# Mutating a minibinder against a Thermoprotei PIN-domain protein

The starting design is a 93-residue minibinder that rests its fourth and fifth helices against a mostly helical surface of the target, a PIN-domain nucleic acid-binding protein from Thermoprotei.

Target sequence, possibly one domain of the protein: MRVVVDASVVVKWAVPEPYSQEARKLRNDHLLGRVKAVAPPCLWLEVASALREYVIRGVLPNDKALTAAELLYQTEVEIEEVDPRQVLATALKHGVTTYDAAYVYLAEKHNTLLYTADEKLLKHPKARHIKDY

Starting binder: SNASRPVVVFYAELVIDALKTGDKALITKAFKEFIKALGEAGDDAPDNLEDVVELLKERVPEGIYRALRNGLEMFVAFGTNAPEEALESILEN

This is the structural model for those sequences.
Amino acid sequence: MRVVVDASVVVKWAVPEPYSQEARKLRNDHLLGRVKAVAPPCLWLEVASALREYVIRGVLPNDKALTAAELLYQTEVEIEEVDPRQVLATALKHGVTTYDAAYVYLAEKHNTLLYTADEKLLKHPKARHIKDY
Amino acid sequence: SNASRPVVVFYAELVIDALKTGDKALITKAFKEFIKALGEAGDDAPDNLEDVVELLKERVPEGIYRALRNGLEMFVAFGTNAPEEALESILEN
Repeated sequence: MRVVVDASVVVKWAVPEPYSQEARKLRNDHLLGRVKAVAPPCLWLEVASALREYVIRGVLPNDKALTAAELLYQTEVEIEEVDPRQVLATALKHGVTTYDAAYVYLAEKHNTLLYTADEKLLKHPKARHIKDY
Repeated sequence: SNASRPVVVFYAELVIDALKTGDKALITKAFKEFIKALGEAGDDAPDNLEDVVELLKERVPEGIYRALRNGLEMFVAFGTNAPEEALESILEN
């Protein structure tokens, strides 16, 4: 079974935050092959941006943020290319940003759920808050 | 030399053997002793983890290997309970 994940979920796999236990359960299900975590290519830049913010805030040292990024990449979330024209159509249809639409598009394409901790995305019928995993 | 290595490897082998039994209580007990030994290795923990990862690679199913490796690497790097969560997921049925 495929599930779509966004950066708000993936960062919780390495950095303790609210709902990290639920997020890490999804990570482990993915690693065990019980689900297949899928995301658009922008995932890893969004994860890197989030880790950079933790460094700026003094939450993580530089070397720990680099180690976290490496370990998150090693989970091998399946990166699926998306047609920017179809992502634009999805963004206009649902009134979301194009970056958010990439995740929504994949969830619709695979007829599956998008797990997120971003409450703005929860308006979409395929979106579920990671706390419910 | 790395005096913690034989102890860490011993408990890693106990975990592998316990996994083969399917006995959740035995697996959990062996795993707790293993994590304790790995954590007590201090600065040697990364090198000991490398030996453990090599030991696991061909002796447990691929999914179990990936989940344990990731959890153990998170533990050594960050001191989290990621290995215990990985084990909980492995034992969930």

On binder helix 4, Arg66, Ala67 and Asn70 cover target Arg27, Leu31 and Leu32. Binder Glu73, Met74, Ala77 and Phe78 meet a patch formed by target Ala14, Lys64, Thr67, Ala68 and Leu71. On helix 5, binder Glu85 and Glu92 form salt bridges with target Arg24 and Lys25, while binder Ser89 and Ile90 lie against target Asn28 and Leu32, respectively.

All structures and changes in binding here are predicted, not measured. Each mutant is built on the best design so far, the incumbent, and compared with it. Mutations always refer to the binder.

## Phe10Tyr/Glu73Lys

With Phe10Tyr/Glu73Lys, the modelled association with the target seems to improve. Binder Lys73 keeps the glutamate's contact with target Leu71 and adds a hydrogen bond to target Gln74, as suits a hydrocarbon stem with a polar tip. Binder position 10, in helix 1, has no lasting target contact before or after, so lysine is the likelier contributor, though neither change is isolated. Both are carried forward.

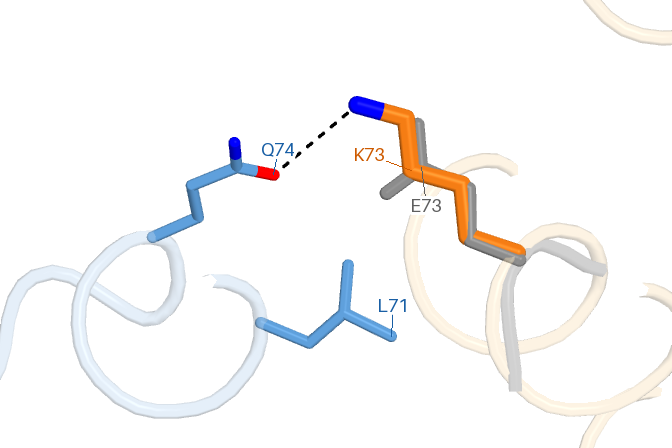
Glu73Lys beside target Leu71 and Gln74, with the old side chain gray, the new one orange and target residues blue. Throughout, dashed lines are the polar contacts of just the one model drawn; the description keeps to bonds found in a majority of the models.

## Gly63Val

Should Gly63Val be made, recognition of the target is predicted to deteriorate sharply. The glycine, in helix 4, only grazes target Leu31 and Leu32, whereas valine settles against Leu32. However, binder Asn70 stops packing against target Arg27, and the backbone of binder Glu92 loses a hydrogen bond to target Arg34. The branched side chain may shift how the binder sits. Glycine stays.

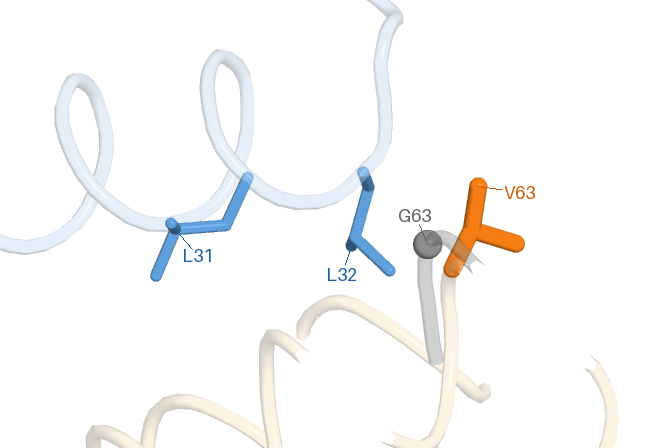
Gly63Val with target Leu31 and Leu32.

## Arg69Gln/Asn81Asp

Predicted affinity for Arg69Gln/Asn81Asp is severely compromised. Binder Arg69, in helix 4, only brushes target Gln74, and binder Asn81, in a loop, hardly reaches target Arg24. The mutant cannot be placed reliably on the target, and these marginal contacts do not explain why. The pair is dropped.

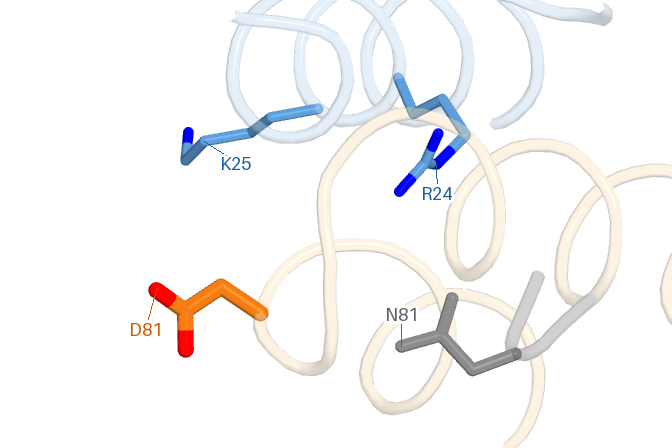
Asn81Asp overlaid on the incumbent's pose, near target Arg24 and Lys25.

## Met74Trp/Ile90Leu

Under Met74Trp/Ile90Leu, interaction with the target is expected to be disfavoured. Tryptophan keeps methionine's contacts with target Ala14 and Leu71 and also reaches Ala68 and Leu72. Binder position 90 trades packing against target Leu32 for a backbone hydrogen bond to target Arg34, and binder Asn70 loses its packing against target Arg27. The losses may outweigh the gains, but this pair alone cannot assign blame. The incumbent stands.

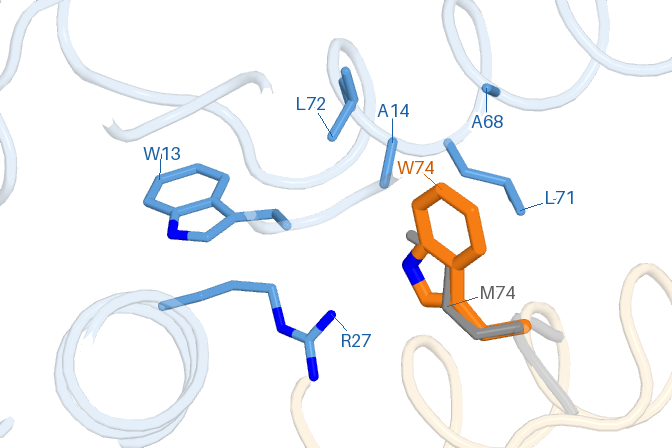
Met74Trp among target Ala14, Ala68, Leu71 and Leu72.

## Gly63Pro/Ala82Gln

Next to the incumbent, Gly63Pro/Ala82Gln is predicted to bind better. Binder Ala82, in helix 5, scarcely meets target Arg27. The longer glutamine hydrogen-bonds to that arginine and to the backbone of target Trp13, and lies against target Arg24. Proline firms up glycine's faint contact with target Leu32. Valine makes that contact too, so any benefit from proline may lie in its compact, rigid ring. Both mutations are kept, their separate contributions unknown.

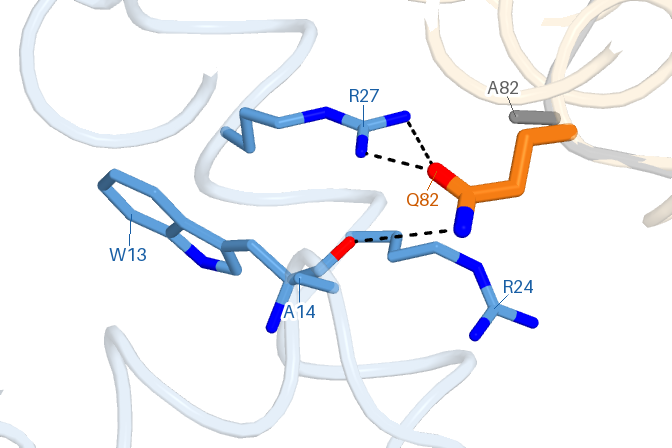
Ala82Gln with target Trp13, Ala14, Arg24 and Arg27.

## Met74Trp

With Met74Trp in place, the modelled binder appears to outbind the incumbent. The contact again spreads from target Ala14 and Leu71 to include Ala68 and Leu72, suggesting that the broad indole fills this hydrophobic patch better than methionine. This casts suspicion on Ile90Leu in the earlier pair, although the background has also changed. Tryptophan is carried forward.

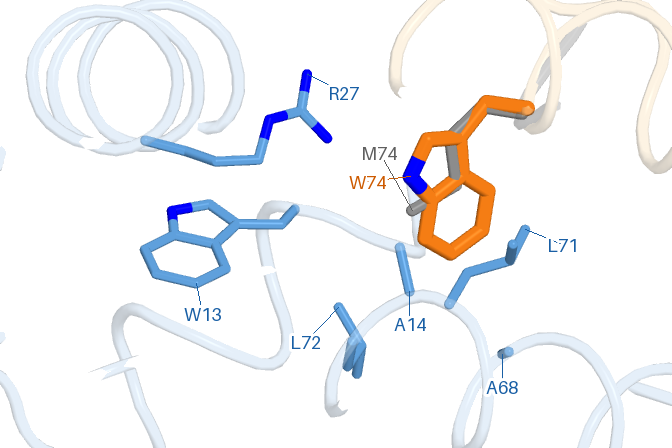
Met74Trp with target Trp13, Ala14, Arg27, Ala68, Leu71 and Leu72.

## Pro63Phe/Glu85Pro

With Pro63Phe/Glu85Pro, the computed association seems to deteriorate greatly. In the incumbent, Pro63 touches target Leu32 and Glu85 pairs with target Arg24, but the mutant has no dependable bound arrangement. Proline cannot form that salt bridge and may distort helix 5, while phenylalanine may be too bulky for its site. Neither is kept.

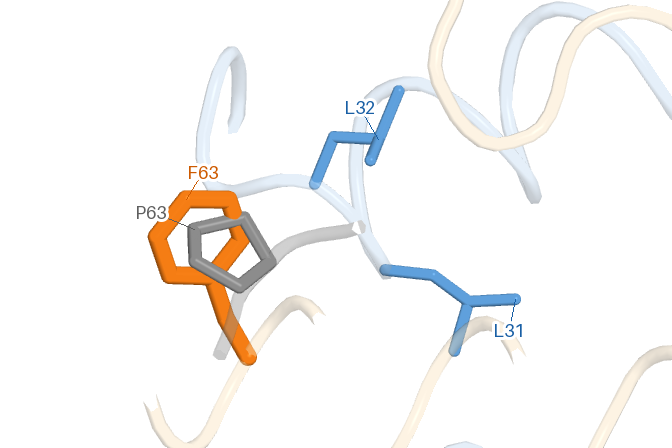
Pro63Phe beside target Leu31 and Leu32.

## Ala77Tyr/Asn93Tyr

Should Ala77Tyr/Asn93Tyr be made, recognition is expected to deteriorate markedly. Binder position 77 keeps its backbone hydrogen bond to target Lys64 and gains contact with target Thr67. At the binder's C-terminus, where asparagine only skims target Arg34, tyrosine lies against that residue and target Leu32. Binder Phe78 also reaches target Leu71. These added contacts leave the decline unexplained, and the mutant is discarded.

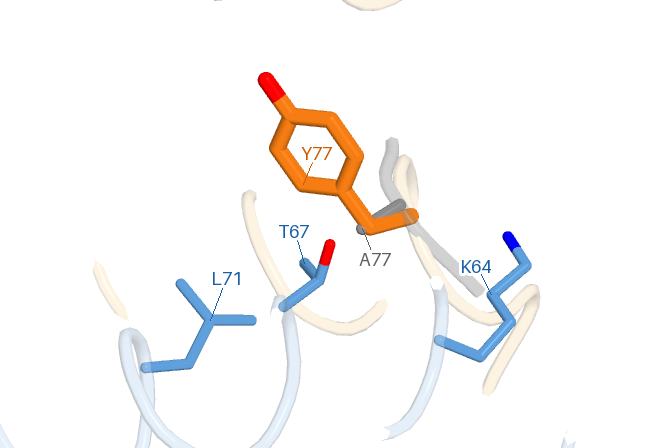
Ala77Tyr with target Lys64, Thr67 and Leu71.

## Ala67Tyr

For Ala67Tyr, computed affinity is heavily compromised. The alanine's methyl group sits directly against target Leu32, and with tyrosine no convincing complex emerges. Helix 4 probably runs too close to the target here to admit a large side chain. Alanine stays.

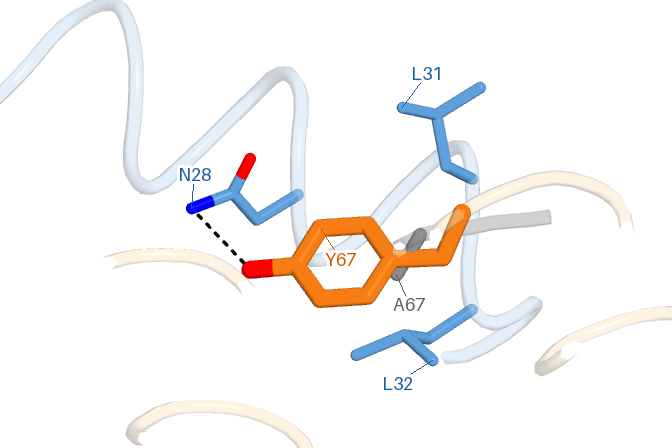
Ala67Tyr with target Asn28, Leu31 and Leu32.

## Ala77Met/Ala86Pro

Under Ala77Met/Ala86Pro, interaction is predicted to be strongly disfavoured. Binder Ala77 bonds through its backbone to target Lys64, and binder Ala86 lightly touches target Asn28. The mutant's placement is too uncertain to give new contacts. Proline may disrupt helix 5, or position 77 may tolerate bulk poorly. Both alanines remain.

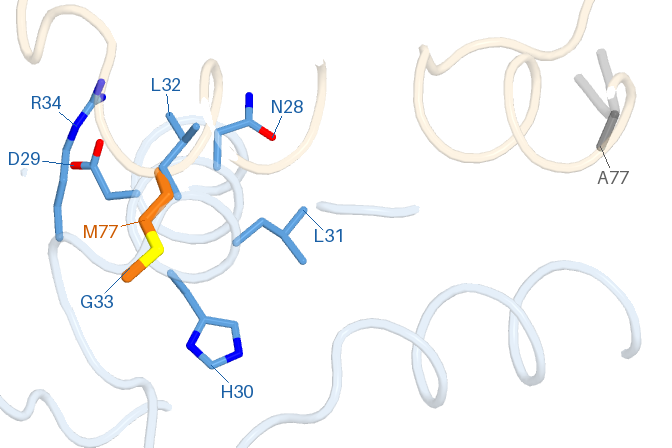
Ala77Met overlaid on the incumbent's pose, with target residues Asn28 through Arg34 drawn.

## Ile64Tyr

Compared with the incumbent, Ile64Tyr is predicted to bind worse. The isoleucine, in helix 4, makes only glancing contact with target Leu32, while tyrosine rests against it. That gain does not account for the result, and isoleucine may simply suit the binder's own fold better. It is retained.

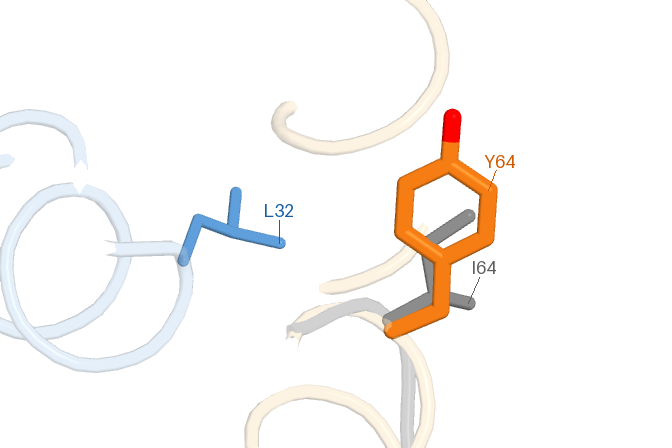
Ile64Tyr beside target Leu32.

## Trp74Met/Ser89Asp

With Trp74Met/Ser89Asp in place, the binder is computed to fall far short of the incumbent. Methionine gives up target Ala68 and Leu72, and binder Phe78 loses target Thr67. Aspartate keeps serine's contacts, adding packing against target Lys25 and a hydrogen bond to target Asn28, while binder Glu92 gains a salt bridge to target Arg34. The polar gains apparently cannot replace the hydrophobic packing, and aspartate may carry its own cost. The incumbent is unchanged.

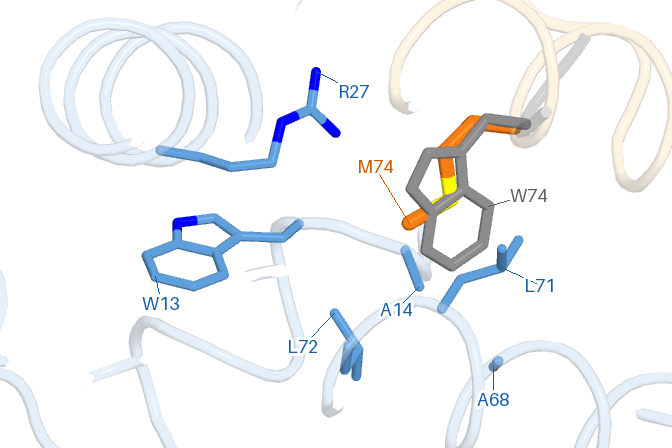
Trp74Met among target Ala14, Ala68, Leu71 and Leu72.

## Ala67Leu/Phe78Met

With Ala67Leu/Phe78Met, the predicted association deteriorates steeply. Leucine extends alanine's contact with target Leu32 to Asn28 and Leu31. Methionine holds target Lys64 and Thr67 but lacks the aromatic ring's contact with Ala68. Binder Asn70 and Ile90 stop packing against target Arg27 and Leu32, and binder Glu92 loses its salt bridge to target Lys25. Bulk at position 67 may wedge the surfaces apart, consistent with Ala67Tyr, though methionine could also contribute. Neither is adopted.

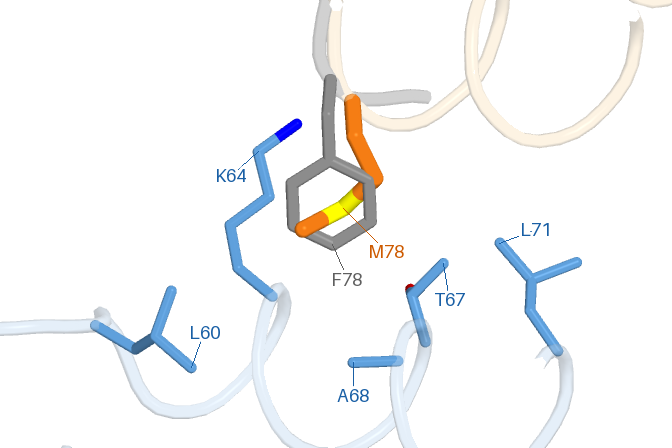
Phe78Met with target Leu60, Lys64, Thr67, Ala68 and Leu71.

## Ser89Thr

Should Ser89Thr be made, recognition is expected to continue essentially unaltered. Threonine preserves the packing against target Asn28 and the backbone hydrogen bond to target Arg34, and also touches target Leu32. The backbone of binder Ile90 gains a bond to the same arginine. The extra methyl seems tolerated without clear benefit, so serine stays.

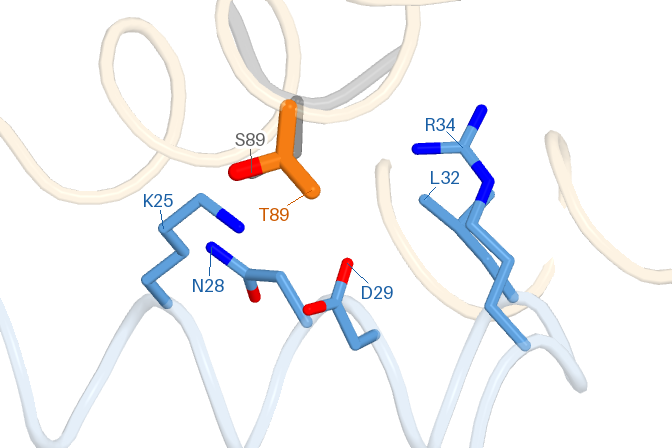
Ser89Thr with target Lys25, Asn28, Asp29, Leu32 and Arg34.

## Ile90Leu

Modelled affinity for Ile90Leu is compromised. This time leucine keeps isoleucine's contact with target Leu32 while adding a backbone hydrogen bond to target Arg34, so the contacts offer no explanation. Both mutants carrying this leucine fare worse, which suggests that isoleucine's shape fits better. Isoleucine is kept.

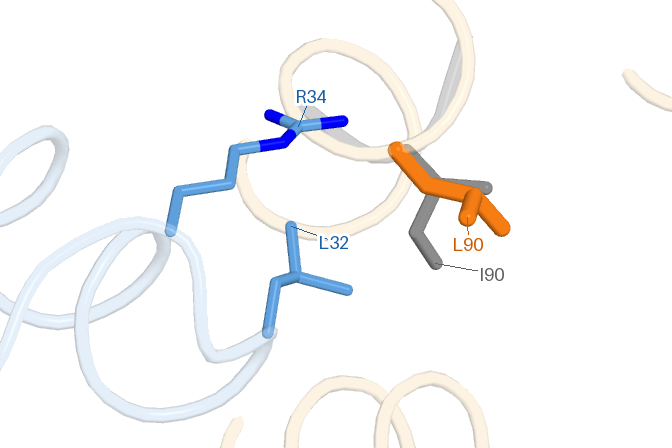
Ile90Leu beside target Leu32 and Arg34.

## Trp74Val/Gln82Lys

Under Trp74Val/Gln82Lys, interaction is computed to be greatly disfavoured, and no trustworthy binding mode is found. Valine is probably too short to span target Ala14, Ala68, Leu71 and Leu72 as tryptophan does. Lysine would replace glutamine's hydrogen-bonding amide with a positive charge beside target Arg24 and Arg27. Either could be responsible, and both are dropped.

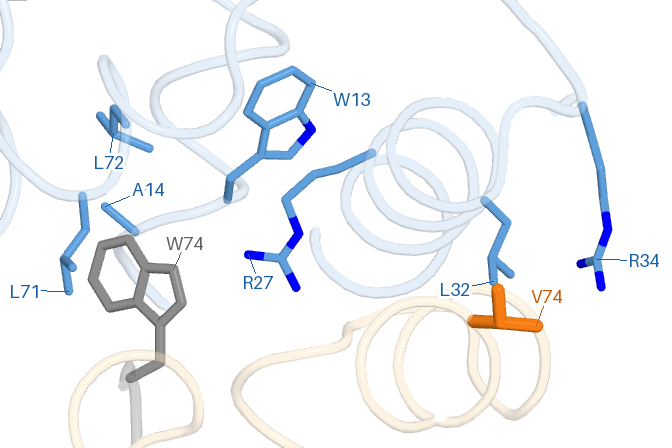
Trp74Val overlaid on the incumbent's pose, with target residues including Trp13, Ala14, Leu71 and Leu72.

## The resulting design

The best design overall carries Phe10Tyr/Gly63Pro/Glu73Lys/Met74Trp/Ala82Gln and is predicted to bind far better than the start.

Final binder: SNASRPVVVYYAELVIDALKTGDKALITKAFKEFIKALGEAGDDAPDNLEDVVELLKERVPEPIYRALRNGLKWFVAFGTNQPEEALESILEN

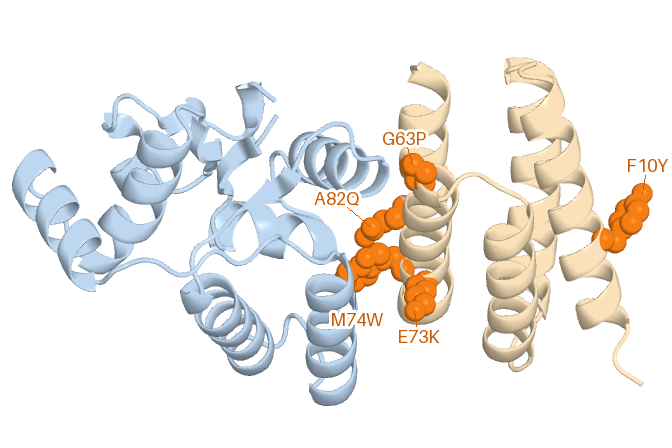
The whole final complex, with the target pale blue, the binder pale orange and side chains that differ from the start as orange spheres.

## What this target wants from a binder

The predictions favour a large aromatic side chain at binder position 74, covering target Ala14, Ala68, Leu71 and Leu72. Tryptophan here is the only gain traced to a single mutation. Beside it, the favoured design retains Phe78 against target Lys64, Thr67 and Ala68.

Around target Leu31 and Leu32, the models favour a close fit, with a small alanine at binder position 67, isoleucines at 64 and 90, and serine or threonine at 89. Proline is accommodated at 63.

The favoured polar partners are binder Lys73 for target Gln74, and the neutral amides of binder Asn70 and Gln82 for target Arg27, although the support for Lys73 and Gln82 comes from paired mutations. Acidic side chains at binder positions 85 and 92 complement target Arg24 and Lys25.

The predictions argue against bulk at binder position 67, valine at 63, tyrosine at 64, leucine at 90, and changes that loosen binder Asn70 from target Arg27. Paired mutations also cast doubt on prolines in helix 5, large residues at 77 and a positive charge at 82. Added contact alone is a poor guide, since several mutants touch more of the target yet are predicted to bind worse.